Designing a minibinder against integration host factor subunit beta

This site on integration host factor subunit beta poses a mixed chemical problem. Nonpolar side chains from helices and strands lie among charged residues and exposed backbone groups, so a binder must cover a greasy surface while accommodating its polar neighbors. The binder here is a helical protein of 86 residues.

Target sequence: MTKSELIASLKADNPHLTERDVETIVSTIFDEISNALARGARVELRGFGAFTIKRRDARVGRNPRTGETVSVDEKVVPFFKAGKELRERVNNGTRKNGGSADAASGG

Starting binder: SPEDLLFAFMDQMYEQQPELIIRLAENVDEAALEELSERELAFRLFFATYFRYEFRKEGNPEIERLMKRYSRAVGRVLQRKLRRRQ

The two are predicted to dock like this:
């Protein structure tokens, strides 16, 4: 999925949003991600969770079989952690959904 | 790149804990959404849109519709906040 495809889908789902609204939404997100990349900061979303950027240090690892230095470039790895509120909702989701699933198979 | 990182975030949530956003969408509460910032709503909108795309690929139309409904609720609240700011 490309950025353009995501934006097109978002506009199709939300036809009440103007082009300016969408541009503001897009810039808000990418500014936040760019700042997180620049600072190694986390993106906290209240009631949802947090996205952290884990750095895998540029490491000089060694292959123990060859003795060859394996350069592991510094990598920025995304990591999502659900907030307490969201985790509690998942844990309280013991209610069985009777939607398209047939309840006749229930034990 | 910022694009790659954003999509990596969305994909990681989809692969590891897809039930989290499904639960939010099942119990959508626009009053609770009104308490969120434009920033937080924007991210939820992107995630709901991404999840809708992925669930469509898996052939799960019930969850796809749920994500669409959630996206619309988030979008309505976000539009109101954008209008107040402007």
């Amino acid at each position: 999925m490309t950025k353009s495809e995501l934006i097109a889908s978002l506009k199709a789902d939300n036809p009440h949003l103007t082009e300016r609204d969408v541009e503001t939404i897009v810039s808000t997100i990418f500014d936040e991600i760019s700042n997180a990349l620049a600072r190694g900061a986390r993106v906290e979303l209240r009631g949802f969770g947090a996205f952290t950027i884990k750095r895998r240090d540029a490491r000089v690892g060694r292959n123990p079989r060859t003795g060859e230095t394996v350069s592991v470039d510094e990598k920025v790895v995304p990591f999502f952690k659900a907030g307490k509120e969201l985790r509690e909702r998942v844990n309280n989701g013991t209610r069985k959904n009777g939607g398209s699933a047939d309840a006749a198979s229930g034990g | 790149s910022p694009e790659d990182l954003l999509f990596a975030f969305m994909d990681q949530m989809y692969e590891q804990q897809p039930e989290l956003i499904i639960r939010l969408a099942e119990n959508v509460d626009e009053a609770a959404l009104e308490e969120l910032s434009e920033r937080e709503l924007a991210f939820r909108l992107f995630f709901a849109t991404y999840f809708r795309y992925e669930f469509r690929k898996e052939g799960n139309p019930e969850i796809e519709r749920l994500m669409k409904r959630y996206s619309r609720a988030v979008g309505r609240v976000l539009q109101r906040k954008l209008r107040r700011r402007q």

Nothing here is measured: both the structures and the effects on binding are computed. Each variant is made from the incumbent, the best design so far, and its mutations carry forward only if it improves on that design. Residues belong to the binder unless identified as the target's.

1. Do F7D and Q12V make this a better binder in the prediction? No, a worse one. In helix 1, F7 rests against target M1, T2, K3 and L6, whereas aspartate offers only a hydrogen bond to the backbone of target M1. Valine cannot reproduce the hydrogen bonds from Q12 to the backbone of target P78 and F80. Either loss could explain the decline.

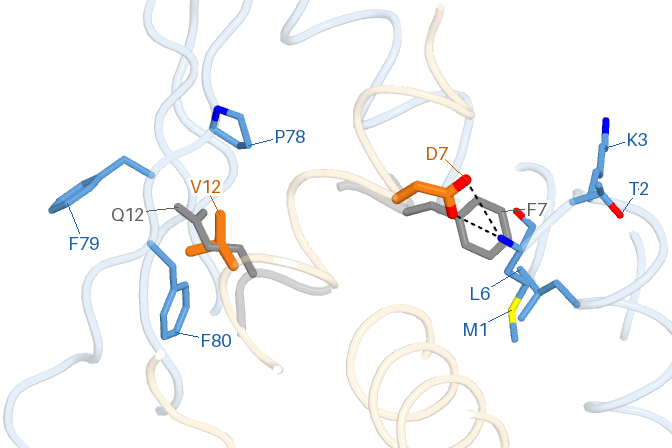
F7D and Q12V are shown with old side chains gray, new ones orange, and target residues, including M1, K3, P78 and F80, blue. Each close-up shows one of several predicted models, with close polar atoms joined by dashes; some don't hold up in repeat predictions, and the text doesn't count them.

2. Do E40F and L45A sacrifice predicted binding strength? Yes, a great deal. In helix 4, phenylalanine still lies against target L45 and R46 but lacks the glutamate's hydrogen bond to the latter's backbone. Alanine is too short to maintain the leucine's packing against target L10 and I25, so polar and nonpolar contacts disappear together.

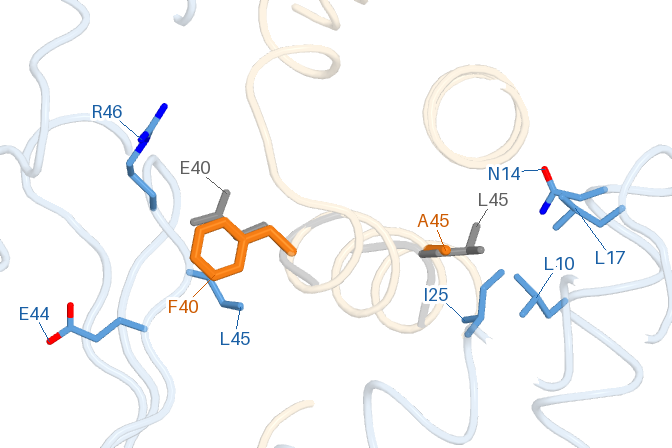
E40F and L45A appear with target L10, I25, E44, L45 and R46.

3. Which direction does the computed affinity move with L20F and R83H? Nowhere much; it stays about level. The larger ring in helix 2 keeps the leucine's contacts with target F80, L86 and V90 and adds target A82 and R87. In helix 5, histidine turns a salt bridge with target D21 into a hydrogen bond. The changes may offset each other, or neither may matter much.

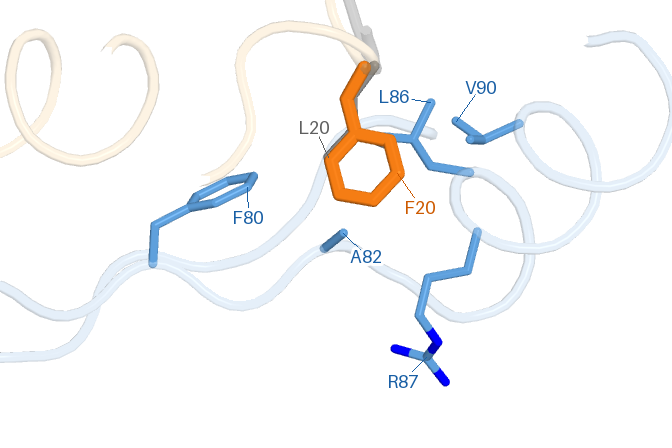
L20F is drawn with target F80, A82, L86, R87 and V90.

4. Is modelled binding increased, decreased or unchanged by F9M and R39K? Increased, and this variant becomes the incumbent. Methionine in helix 1 meets target I33, F51 and P78, just as phenylalanine does. Lysine in helix 4 retains the salt bridge to target E32, though here it loses contact with target T28 and the backbone of target E44. Elsewhere, L6 reaches target I33 and I21 reaches target F48. A flexible methionine may let the helices settle better, but neither mutation is tested alone.

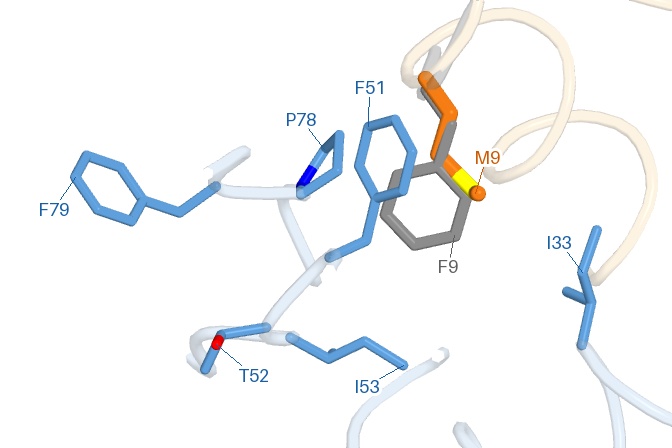
F9M is shown among target I33, F51, I53 and P78.

5. Weaker or stronger in the model: the binder with E3K and R76L? Neither. Position 3 in helix 1 touches target K3 with either charge, and the incumbent has no salt bridge there to lose. Leucine in helix 5 makes fuller contact with target H16 than arginine does, without evident benefit.

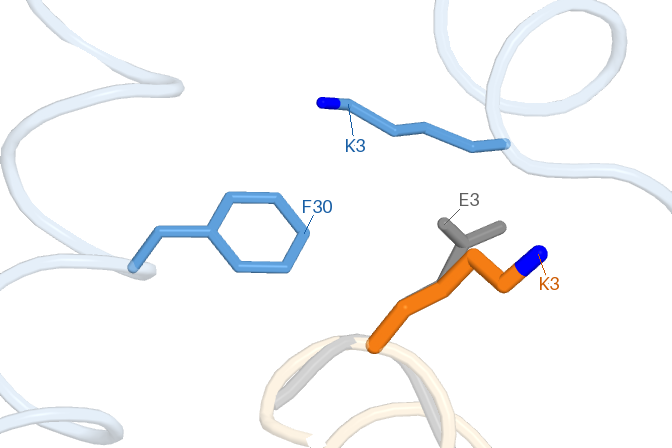
E3K appears beside target K3 and F30.

6. Are E3Y and R72A expected to make a better binder? No, it is about the same. Tyrosine spreads over target T2, K3 and F30 and hydrogen-bonds to the backbone of target M1 and T2. Alanine in helix 5 gives up the arginine's hydrogen bond to the backbone of target D13, possibly cancelling a gain.

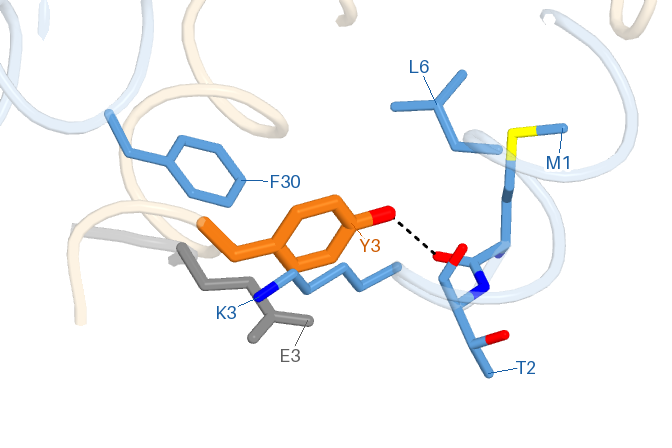
E3Y is drawn with target M1, T2, K3 and F30.

7. Do Q17Y and N27Q sacrifice computed binding strength? No, strength improves, and both join the incumbent. In the loop after helix 1, glutamine only grazes target F80, while tyrosine settles against it. Q27 in helix 2 just reaches target R89, where the shorter asparagine has no lasting contact. The pairing of aromatic rings is a plausible source of the gain, although Q27 may contribute.

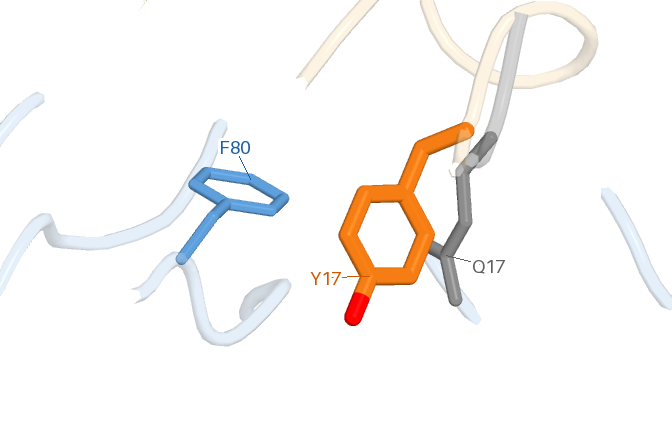
Q17Y is shown next to target F80.

8. Which way does the predicted affinity move with Y17F and E35D? It stays roughly put. Phenylalanine preserves the contact with target F80, suggesting that the tyrosine hydroxyl is dispensable. In helix 3, the hydrogen bond from the backbone of E35 to target R46 disappears with aspartate, at no apparent cost.

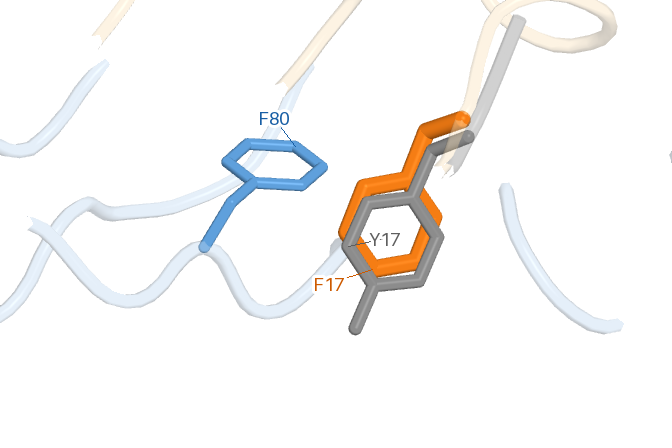
Y17F appears with target F80.

9. Do R52A and R85Y leave modelled binding increased, decreased or unchanged? Essentially unchanged. Alanine in helix 4 removes a salt bridge to target D13, though K68 now touches that aspartate and may compensate. Near the end of helix 5, R85 merely brushes target T24, and tyrosine finds no stable partner.

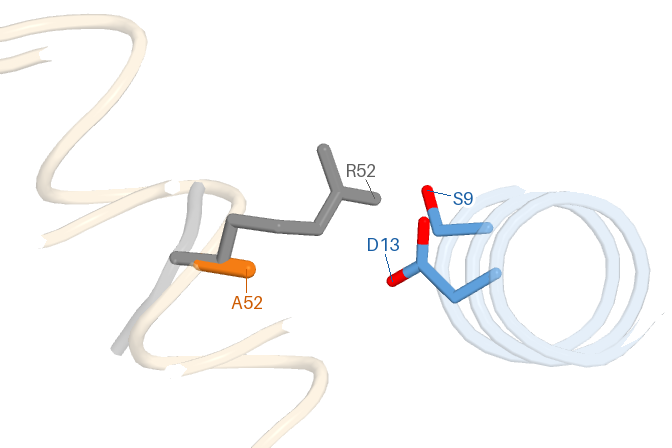
R52A is drawn with target S9 and D13.

10. Weaker or stronger, by prediction: the binder with Q12R and R72M? Weaker. Q12 hydrogen-bonds to the backbone of target P78 and F80 and leans on target F79; arginine keeps only the bond to target P78. Glutamine's amide can both donate and accept hydrogen bonds, which probably suits this strand better than a group that only donates. Position 72 hardly engages the target either way.

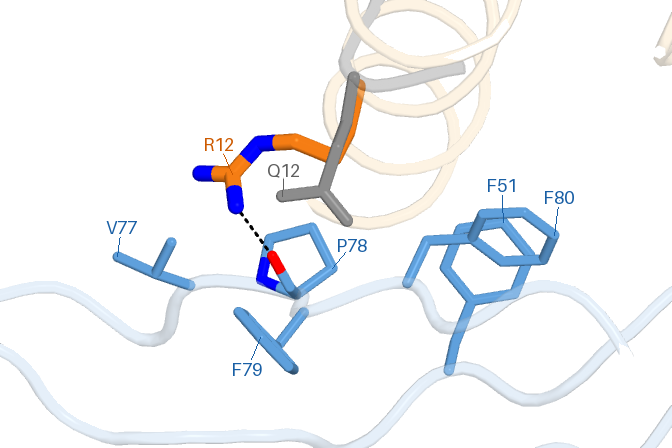
Q12R is shown alongside target P78, F79 and F80.

11. Do L6M and R72E make a better binder in the model? No, a worse one. Methionine in helix 1 keeps the leucine's partners, target I29, F30 and I33, and position 72 still only skims target D13 and N14. The contacts leave the decline unexplained, though a poorer methionine fit or repulsion between E72 and target D13 is conceivable.

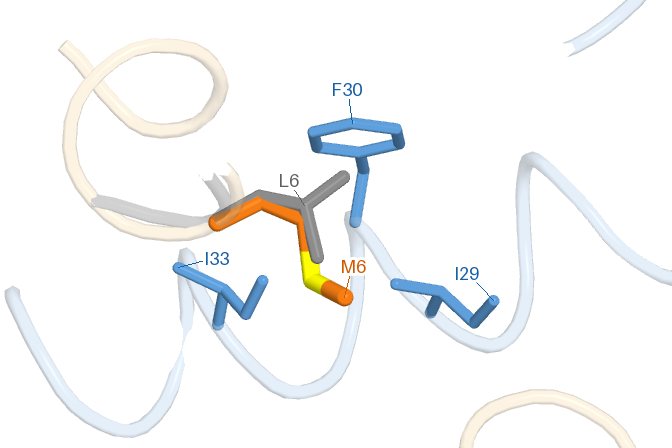
L6M appears with target I29, F30 and I33.

12. Are E19P and E40L predicted to sacrifice binding strength? Yes, they are. Leucine, like phenylalanine before it, stays against target L45 and R46 but cannot make the hydrogen bond to the target backbone. Proline removes a faint contact with target V90 and may disturb helix 2, since L20 and I21 lose their hold on target F80 and F48, respectively.

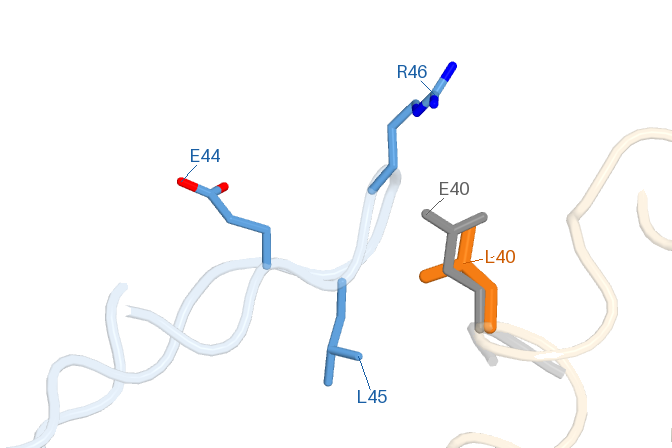
E40L is drawn beside target E44, L45 and R46.

13. Which direction does the modelled affinity take with E35K and F46H? It holds about steady. In helix 4, histidine keeps all the phenylalanine's partners, target L6, L10, I25, V26 and I29, so a more polar ring seems acceptable in this greasy patch. Position 35 again loses its backbone hydrogen bond to target R46 without an obvious penalty.

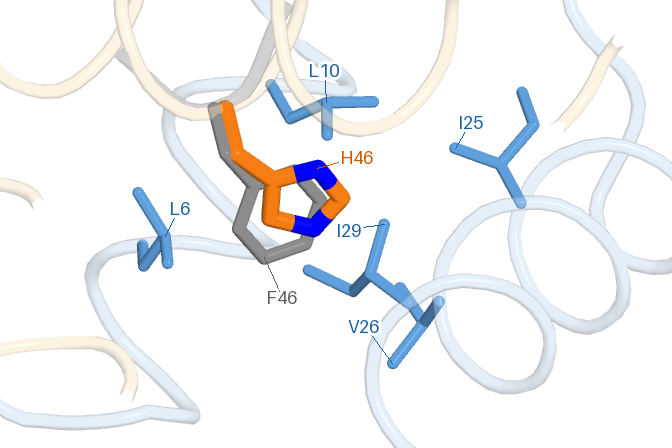
F46H is shown among target L6, L10, I25, V26 and I29.

14. Is computed binding increased, decreased or unchanged with L5I and F7N? Decreased. In helix 1, isoleucine branches closer to the backbone than leucine and no longer reaches target I53 or P78. Asparagine, like the earlier aspartate, exchanges the broad packing of F7 for a hydrogen bond to the backbone of target M1. Both variants lacking this ring decline, which suggests it matters, although each carries a second mutation.

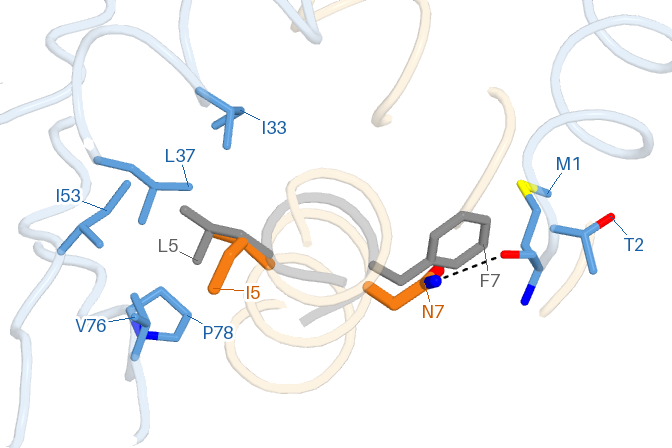
L5I and F7N appear with target M1, I33, L37, I53 and P78.

15. Weaker or stronger, as modelled: the binder with A32E and R52K? Stronger, and it takes over as the incumbent. In helix 3, glutamate forms a salt bridge with target R89 where alanine has no steady partner. Lysine keeps the arginine's salt bridge to target D13 and adds a hydrogen bond to target S9. Either new polar contact could be responsible.

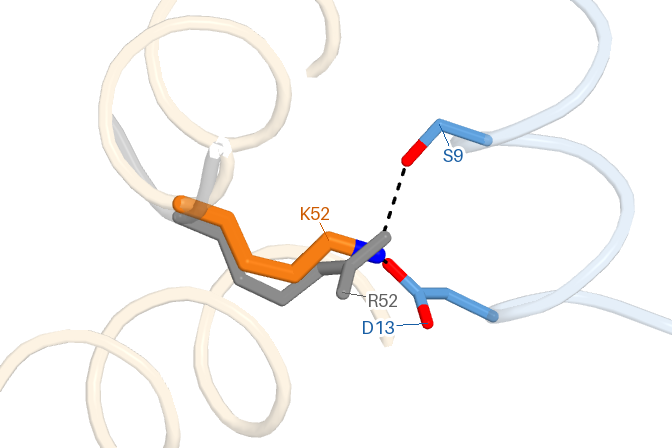
R52K is drawn with target S9 and D13.

16. Are F43V and T49V predicted to make a better binder? No, a poorer one. F43 in helix 4 spans target I29, E32, I33, V43 and L45, while the smaller valine reaches only target I29 and L45. At position 49, valine resembles threonine in shape and keeps its contacts with target S9, L6 and L10. The missing ring is therefore the likelier cause.

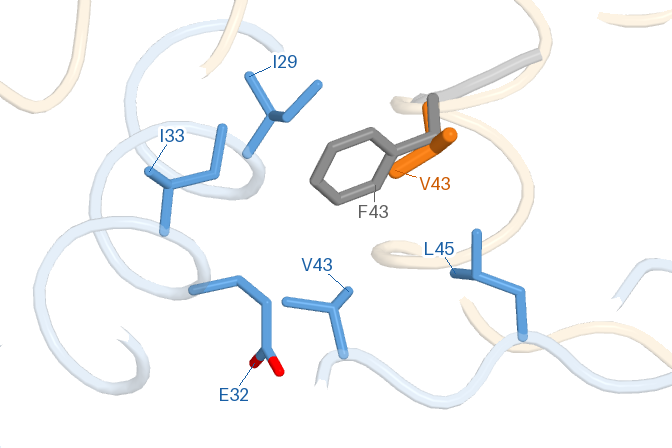
F43V is shown with target I29, E32, I33, V43 and L45.

17. Do F46L and R76K sacrifice modelled binding strength? Yes, strength falls. Leucine retains target L6 and I29 but loses target L10, while position 76 stays at the fringe, near target H16. Since histidine is tolerated at position 46, a flat ring's shape and reach may count for more there than hydrophobicity.

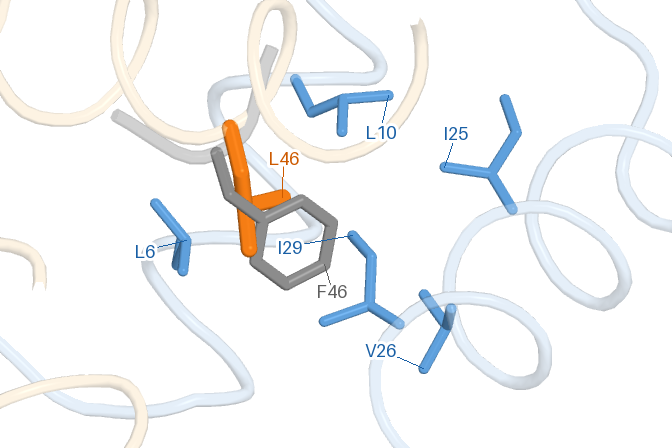
F46L appears among target L6, L10, I25, V26 and I29.

18. Which way is affinity expected to move with L24Y and A42S? Downward. Tyrosine in helix 2 gains a hydrogen bond to the backbone of target G47 but gives up the leucine's contact with target L86. Its bulk may displace the helix, as L20 and R23 both lose target V90. Serine in helix 4 still touches target I29, placing a hydroxyl near a nonpolar side chain, which may also hurt.

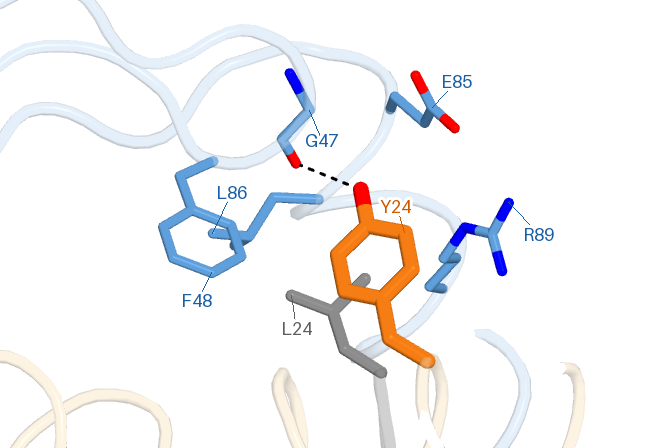
L24Y is drawn with target G47, F48, L86 and R89.

19. Do E3M and E40M leave predicted binding increased, decreased or unchanged? Greatly decreased. M40 covers target L45 and R46 without the glutamate's hydrogen bond to the backbone. M3 loses contact with target F30, and L6, M9 and M13 also shed contacts. Other substitutions at position 3 are tolerated, whereas every variant replacing E40 declines, so the lost glutamate at 40 is the stronger suspect.

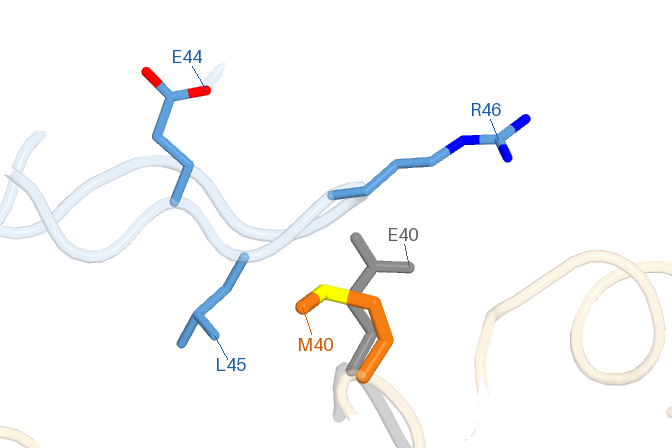
E40M is shown beside target E44, L45 and R46.

The best design is variant 15, which carries F9M, Q17Y, N27Q, A32E, R39K and R52K. It is predicted to bind far better than the starting design, and its interface is modelled with confidence.

Final binder: SPEDLLFAMMDQMYEQYPELIIRLAEQVDEAELEELSEKELAFRLFFATYFKYEFRKEGNPEIERLMKRYSRAVGRVLQRKLRRRQ

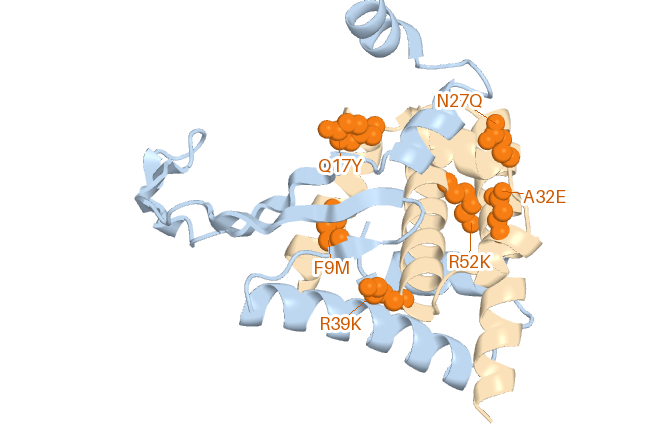
The final complex shows the target in pale blue and the binder in pale orange, with side chains that differ from the start as orange spheres.

The predictions favor a nonpolar core built on helices 1 and 4. Helix 1 supplies leucines at 5 and 6 and methionine at 9 around target I33, with phenylalanine at 7 over the target's N-terminus. Helix 4 supplies a large ring at 43 against target I29, I33 and V43, and a ring at 46 that reaches target L10. An aromatic residue at 17 against target F80 and leucine at 24 against target F48 and L86 extend this surface.

Among polar contacts, the predictions most consistently favor glutamine at 12 and glutamate at 40, both bonded to the target backbone. They also favor a design with Q27 and E32 facing target R89, K39 facing target E32, and K52 facing target S9 and D13, although paired mutations leave individual contributions uncertain. Positions 3 and 35 appear more forgiving. The changes to avoid, by these predictions, are trading core rings for smaller nonaromatic side chains, crowding position 24, and replacing Q12 or E40 with residues that cannot keep their hydrogen bonds.